# Designing a minibinder for a Perkinsus bromo domain-containing protein

The target is a bromo domain-containing protein from Perkinsus.

Target sequence: MPDWERNEYRRLIQRICRHHKDVVEPFINPVPKNVPRYYDVISTPMDIGMIREKLDSFAYASRAEFEGDVRQMLSNAYLYNSPGEYVFERALEFHDLFNEQMNNTVAAVLEKAVQEEEAVMKTKRRRKA

Starting binder: MLEEFKEYFPDFDPEKQERAIQLIELALNPSGSDIALDLLLYDFNSEEVKAIFEFVLKKRREQ

Predicted complex (target, then binder):
Amino acid sequence: MPDWERNEYRRLIQRICRHHKDVVEPFINPVPKNVPRYYDVISTPMDIGMIREKLDSFAYASRAEFEGDVRQMLSNAYLYNSPGEYVFERALEFHDLFNEQMNNTVAAVLEKAVQEEEAVMKTKRRRKA
Amino acid sequence: MLEEFKEYFPDFDPEKQERAIQLIELALNPSGSDIALDLLLYDFNSEEVKAIFEFVLKKRREQ
């Protein structure tokens, strides 16, 4: 994954966290170990703190790996909680925010990739000339 | 299960109903759930997810 693309995903997470603090609050840190049966039910814990750390440490090879961790975080919330409960409802809100922001980010990423491909093609034409 | 789901949520997008059943089955059987459930969530908006997990809750209470 190019650094500019990874920076777009880092900025996406930062925007959601900055503008929707009440929505992200349950997901900032790992679920506490004393939450009843949580680690018996959830085999792959994921939180925003870990996603940000993985972005900062270049751990994601692709957009799919990044999106997969966000979806893992949401699925954990949906599996452990029930509709109407606080964390479940915050996960629904995050789900919508992420999809909206991700759609905008993917459009920007694709546009930048096309611009880079055009620049490379211009360089190849100059070398042949 | 599909016919029961359709009766309970008659306005659910008919093009997504079979994928919703796949998600419900994975949620009810946690041993296979982690990776496939993540992929299926990509296809649903929050209203669809809420309907799916309301149905999961209904099925769990019947067990």

All structures and binding effects described here are computed predictions, not measurements.

## F44L

What happens when F44, in a binder loop, becomes leucine? Predicted binding is essentially unchanged, and the starting design remains the current lead. Either residue hydrogen-bonds to target H95 through its backbone, which probably explains why the ring is dispensable. Binder D38 loses its hydrogen bond to target S75 at no evident cost.

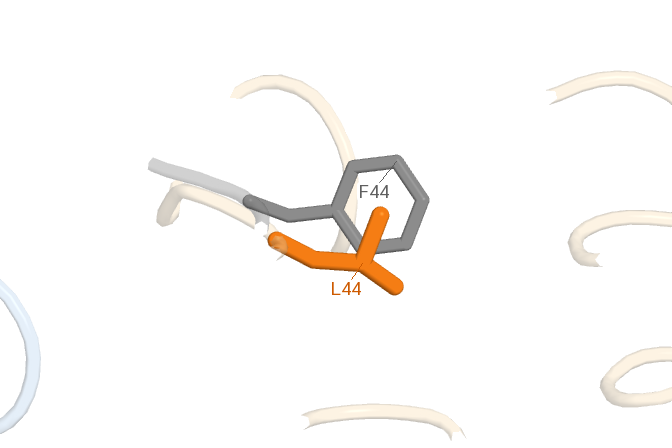
F44L, with the old side chain gray and the new one orange; target residues, blue in these close-ups, are too distant to appear. Only one of the repeated predictions is pictured each time, with dashes for its possible hydrogen bonds; the text counts only contacts that most of the models share.

## A27G/S33N/F53M

How does the binder fare with A27G in helix 2, S33N in a loop and F53M in helix 4? Predicted binding is reduced, so the changes are dropped. Binder F53 rests against target Y78, P83 and F88, whereas methionine misses Y78, suggesting that a ring suits this aromatic patch better. However, positions 27 and 33 also stop grazing target L79, and binder D34 and D38 lose hydrogen bonds to target T44 and S75, so the cause is uncertain.

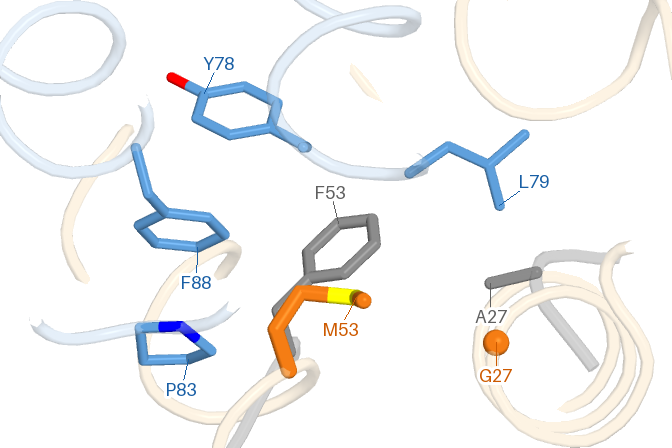
F53M and A27G, with target Y78, L79, P83 and F88.

## L37I/L41F

What comes of changing two leucines in binder helix 3 to isoleucine and phenylalanine? The pair leaves predicted binding about unchanged and is not kept. I37 still meets target S75 and L79, while F41 stays against target S75 and Y78 and adds a backbone hydrogen bond to R71. Binder D38 loses its bond to target S75. This surface seems to accept more than one hydrophobic shape.

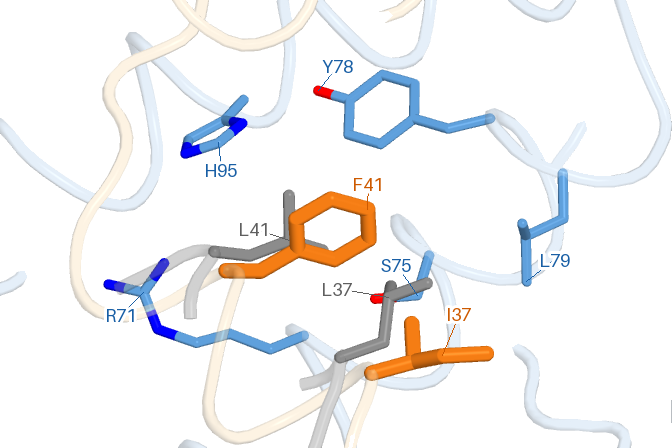
L41F and L37I, with target R71, S75, Y78, L79 and H95.

## D38L

Does it matter if the aspartate at 38, in binder helix 3, becomes leucine? Predicted binding is roughly unchanged, and the current lead stays. Leucine cannot make the aspartate's hydrogen bond to target S75, but it still lies against R71 and Q72. Its nonpolar bulk may make up for the missing bond.

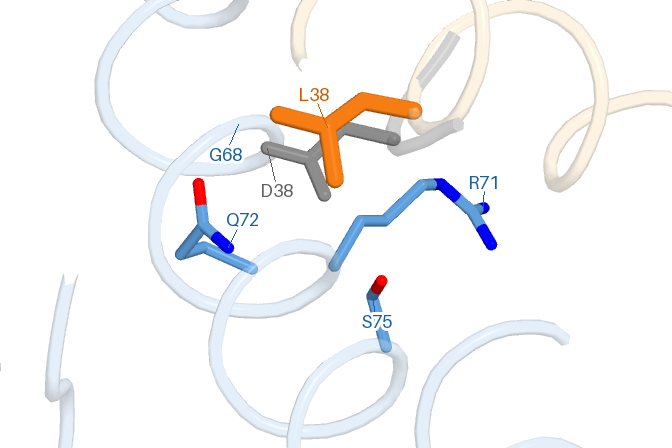
D38L, with target G68, R71, Q72 and S75.

## S46G

What follows from removing the side chain of S46 in binder helix 4? Predicted binding is improved, and this design becomes the current lead. Serine touches target L92 and hydrogen-bonds to D96. Glycine gives up L92 and bonds to D96 through its backbone, perhaps because the main chain can approach the carboxylate more easily with no side chain in the way. The gain comes even though binder D34 loses its hydrogen bond to target T44.

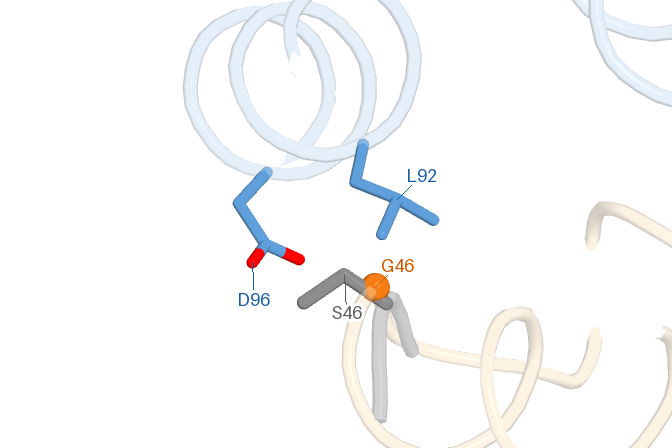
S46G, with target L92 and D96.

## K50R/F53L

How do arginine at 50 and leucine at 53, both in binder helix 4, compare with the current lead? Predicted binding is greatly reduced, and both are discarded. In the lead, K50 forms a salt bridge with target E89 and touches P83 and L92, while F53 nestles against target Y78, L79 and F88. The new design cannot be placed reliably on the target. Arginine keeps the charge with a bulkier tip, and leucine lacks the flat ring; either could spoil the fit.

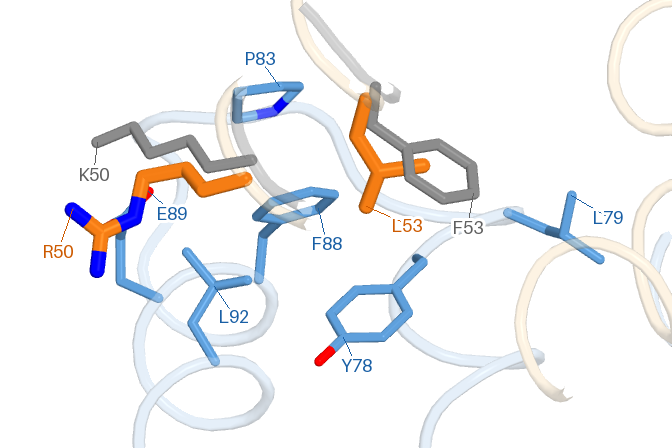
K50R and F53L laid onto the earlier design's pose, with target Y78, L79, P83, F88, E89 and L92.

## N29E/D38A/V49L

What is the effect of N29E in a binder loop, D38A in helix 3 and V49L in helix 4? Together they leave predicted binding sharply reduced, and none is adopted. Position 29 has no lasting target contact in either form. A38 trades the aspartate's contact with target Q72 and bond to S75 for a contact with R71. L49 keeps target Y78 but shifts from L92 to H95, and binder K50 leaves target P83. This design alone cannot apportion the loss.

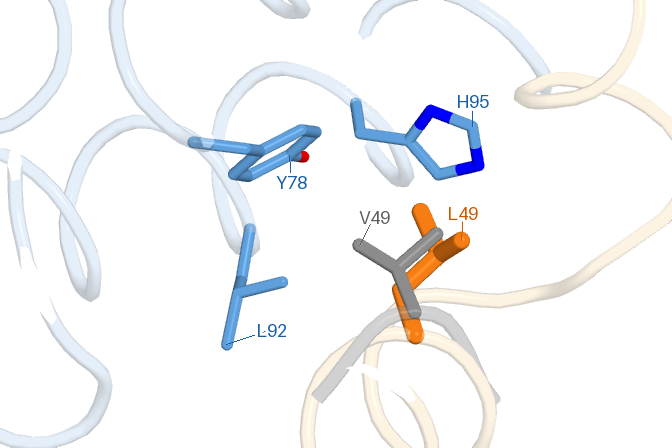
V49L, with target Y78, L92 and H95.

## V49L

What does V49L do by itself? Predicted binding is again greatly reduced, so valine stays. Leucine keeps the valine's contacts with target Y78 and L92 and reaches H95. Binder L41 also gains a backbone hydrogen bond to target H95, and binder Y42 meets target N99. These added contacts do not explain the loss. One possibility is that the site fits compact valine, and a longer side chain nudges the helix out of its preferred position.

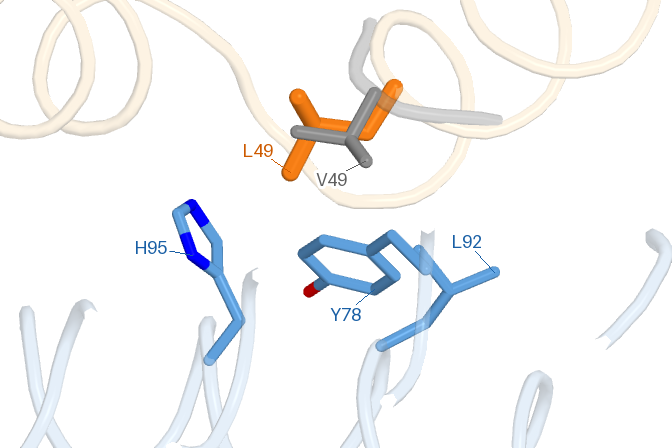
V49L, with target Y78, L92 and H95.

## D38A

And what of D38A by itself? Predicted binding is reduced, and the current lead stands. Alanine touches target R71 and Q72 but cannot hydrogen-bond to S75. Leucine lacked that bond too and was tolerated in the starting design, so alanine may simply offer too little surface in exchange in this setting.

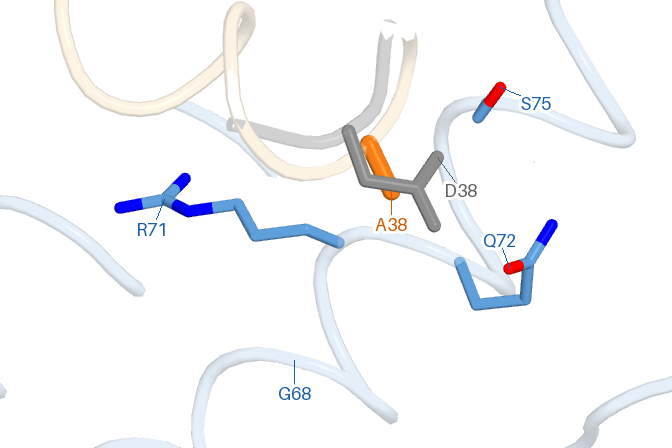
D38A, with target G68, R71, Q72 and S75.

## Y42F/F53L/R60L

How does the binder respond to Y42F in helix 3 with F53L and R60L in helix 4? Predicted binding is severely reduced, and the set is dropped. No dependable bound arrangement emerges. In the lead, Y42 lies against target E67 and R71 and hydrogen-bonds to E67, presumably through the hydroxyl that phenylalanine lacks. Binder R60 only brushes target L79. F53L is shared with the earlier design that could not be placed, which casts suspicion on losing that ring without isolating it.

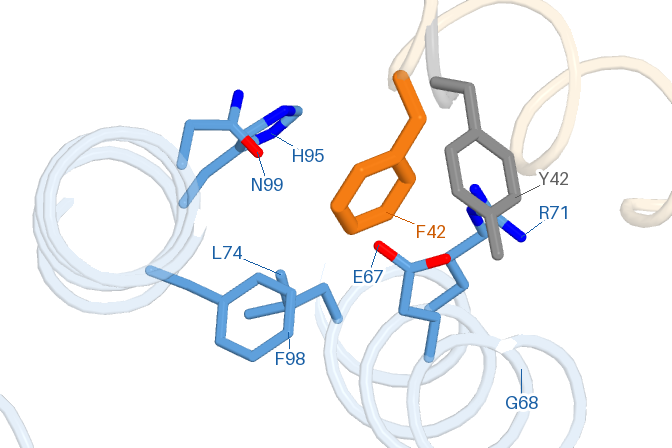
Y42F, with target E67, R71, L74, H95, F98 and N99.

## D34Q/L37V

What results from glutamine at 34 and valine at 37 in binder helix 3? The pair gives reduced predicted binding and is not retained. D34 has no persistent target contact in the current lead, and Q34 finds a hydrogen bond to target Q72. However, V37 loses the leucine's contact with target L79 and only skims S75, while binder K50 leaves target P83. The lost packing may outweigh the new bond.

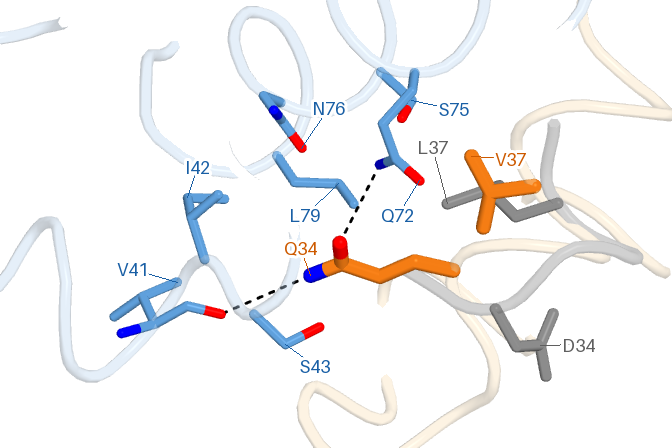
D34Q and L37V, with target V41, I42, S43, Q72, S75, N76 and L79.

## Q22E/D34Q/D38A

What if Q22E in binder helix 2 accompanies D34Q and D38A? Predicted binding is improved, and all three pass into the current lead. This time Q34 hydrogen-bonds to the backbone of target V41 and S43, makes a further bond to S43 and leans on L79. Longer than aspartate and able to donate as well as accept hydrogen bonds, glutamine suits such exposed backbone. A38 touches target R71 and Q72 without the bond to S75, and position 22 stays clear of the target.

Q34 is a plausible source of the gain, but it is not isolated. Both D34Q and D38A appeared in weaker designs, so their effects seem to depend on the accompanying changes.

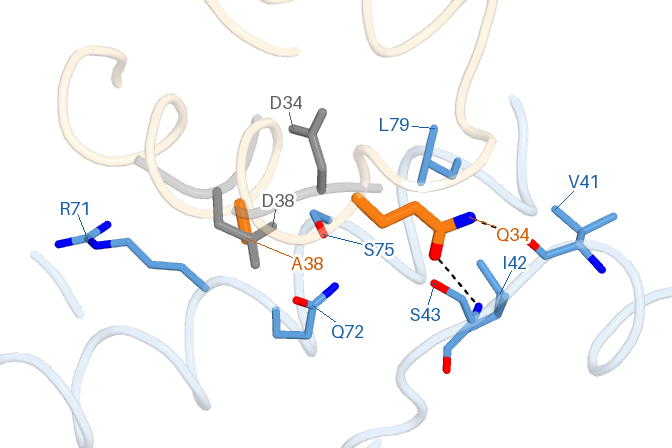
D34Q and D38A, with target V41, I42, S43, R71, Q72, S75 and L79.

## Q34M/V49W/F53M

How do methionines at binder positions 34 and 53 work with tryptophan at 49? Predicted binding is greatly reduced, and the current lead is kept. The design has no trustworthy placement on the target. Methionine cannot reproduce Q34's hydrogen bonds to target V41 and S43, tryptophan is much larger than the valine against target Y78 and L92, and F53M removes the ring from target Y78, P83 and F88. Any of these could contribute.

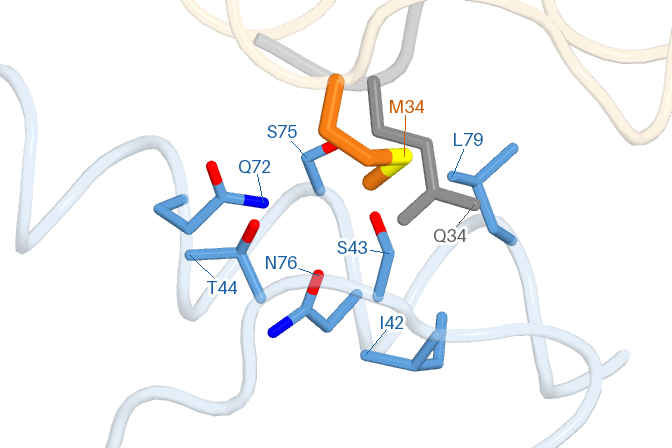
Q34M, with target I42, S43, T44, Q72, S75, N76 and L79.

## V49L

What does V49L do now that the binder carries E22, Q34 and A38? Predicted binding is reduced, less steeply than before, and valine is retained. Leucine keeps target Y78 but exchanges L92 for H95. Binder A38 loses target Q72, and binder F53 loses target P83. Such scattered losses fit the idea that extra bulk at 49 shifts how the binder sits.

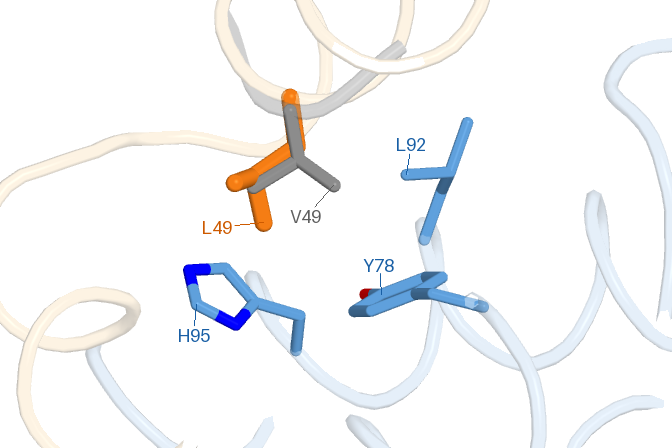
V49L, with target Y78, L92 and H95.

## L37V/Y42G

What is the result of shrinking two residues in binder helix 3, L37 to valine and Y42 to glycine? Predicted binding is improved, making this the current lead. V37 holds the contact with target L79 that it lost when paired with D34Q earlier. G42 only grazes target R71, against which tyrosine rested. The contacts offer no clear reason for the gain. Less bulk may let the helix settle, but neither change can be credited alone.

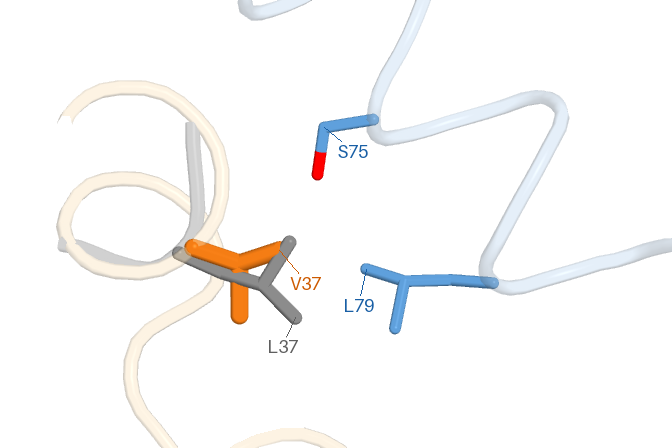
L37V, with target S75 and L79.

## I35T

What about a polar threonine in place of I35 in binder helix 3? Predicted binding is effectively unchanged, so isoleucine stays. Both residues make only glancing contact with target Q72, which probably leaves their chemistry little influence on the interface.

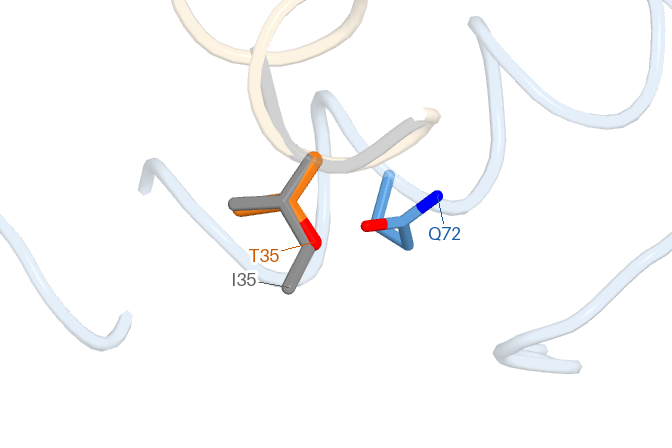
I35T, with target Q72.

## The final design

The best design carries Q22E/D34Q/L37V/D38A/Y42G/S46G. Its predicted binding is greatly improved over the start, and its interface is modelled with confidence.

Final binder: MLEEFKEYFPDFDPEKQERAIELIELALNPSGSQIAVALLLGDFNGEEVKAIFEFVLKKRREQ

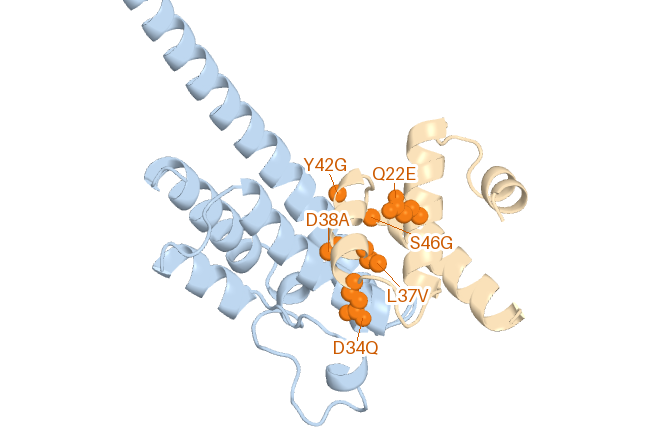
The whole final complex, with the target pale blue, the binder pale orange and side chains that differ from the start as orange spheres.

## What this target wants from a binder

The predictions favor a hydrophobic face on binder helices 3 and 4, centred on target Y78 and L79. Binder V37 meets target L79, and binder L41 covers target L74, S75, Y78 and H95; both positions accept some hydrophobic variation. Position 49 favors compact valine against target Y78 and L92. Position 53 appears to favor phenylalanine against target Y78, L79 and F88, although it was never changed alone.

Around this core, the favored polar contacts are binder Q34 with target V41 and S43, binder K50 with target E89, the backbone of binder 41 and 44 with target H95, and the backbone of a glycine at binder 46 with target D96. Binder E54 rests beside target P83. Small residues at binder 38 and 42, near target R71, work in the final combination, though D38A alone reduces predicted binding.

The predictions argue against enlarging binder V49 and, less conclusively, against removing the ring of F53. They also caution against judging a change by the contacts it adds, or outside the design that carries it.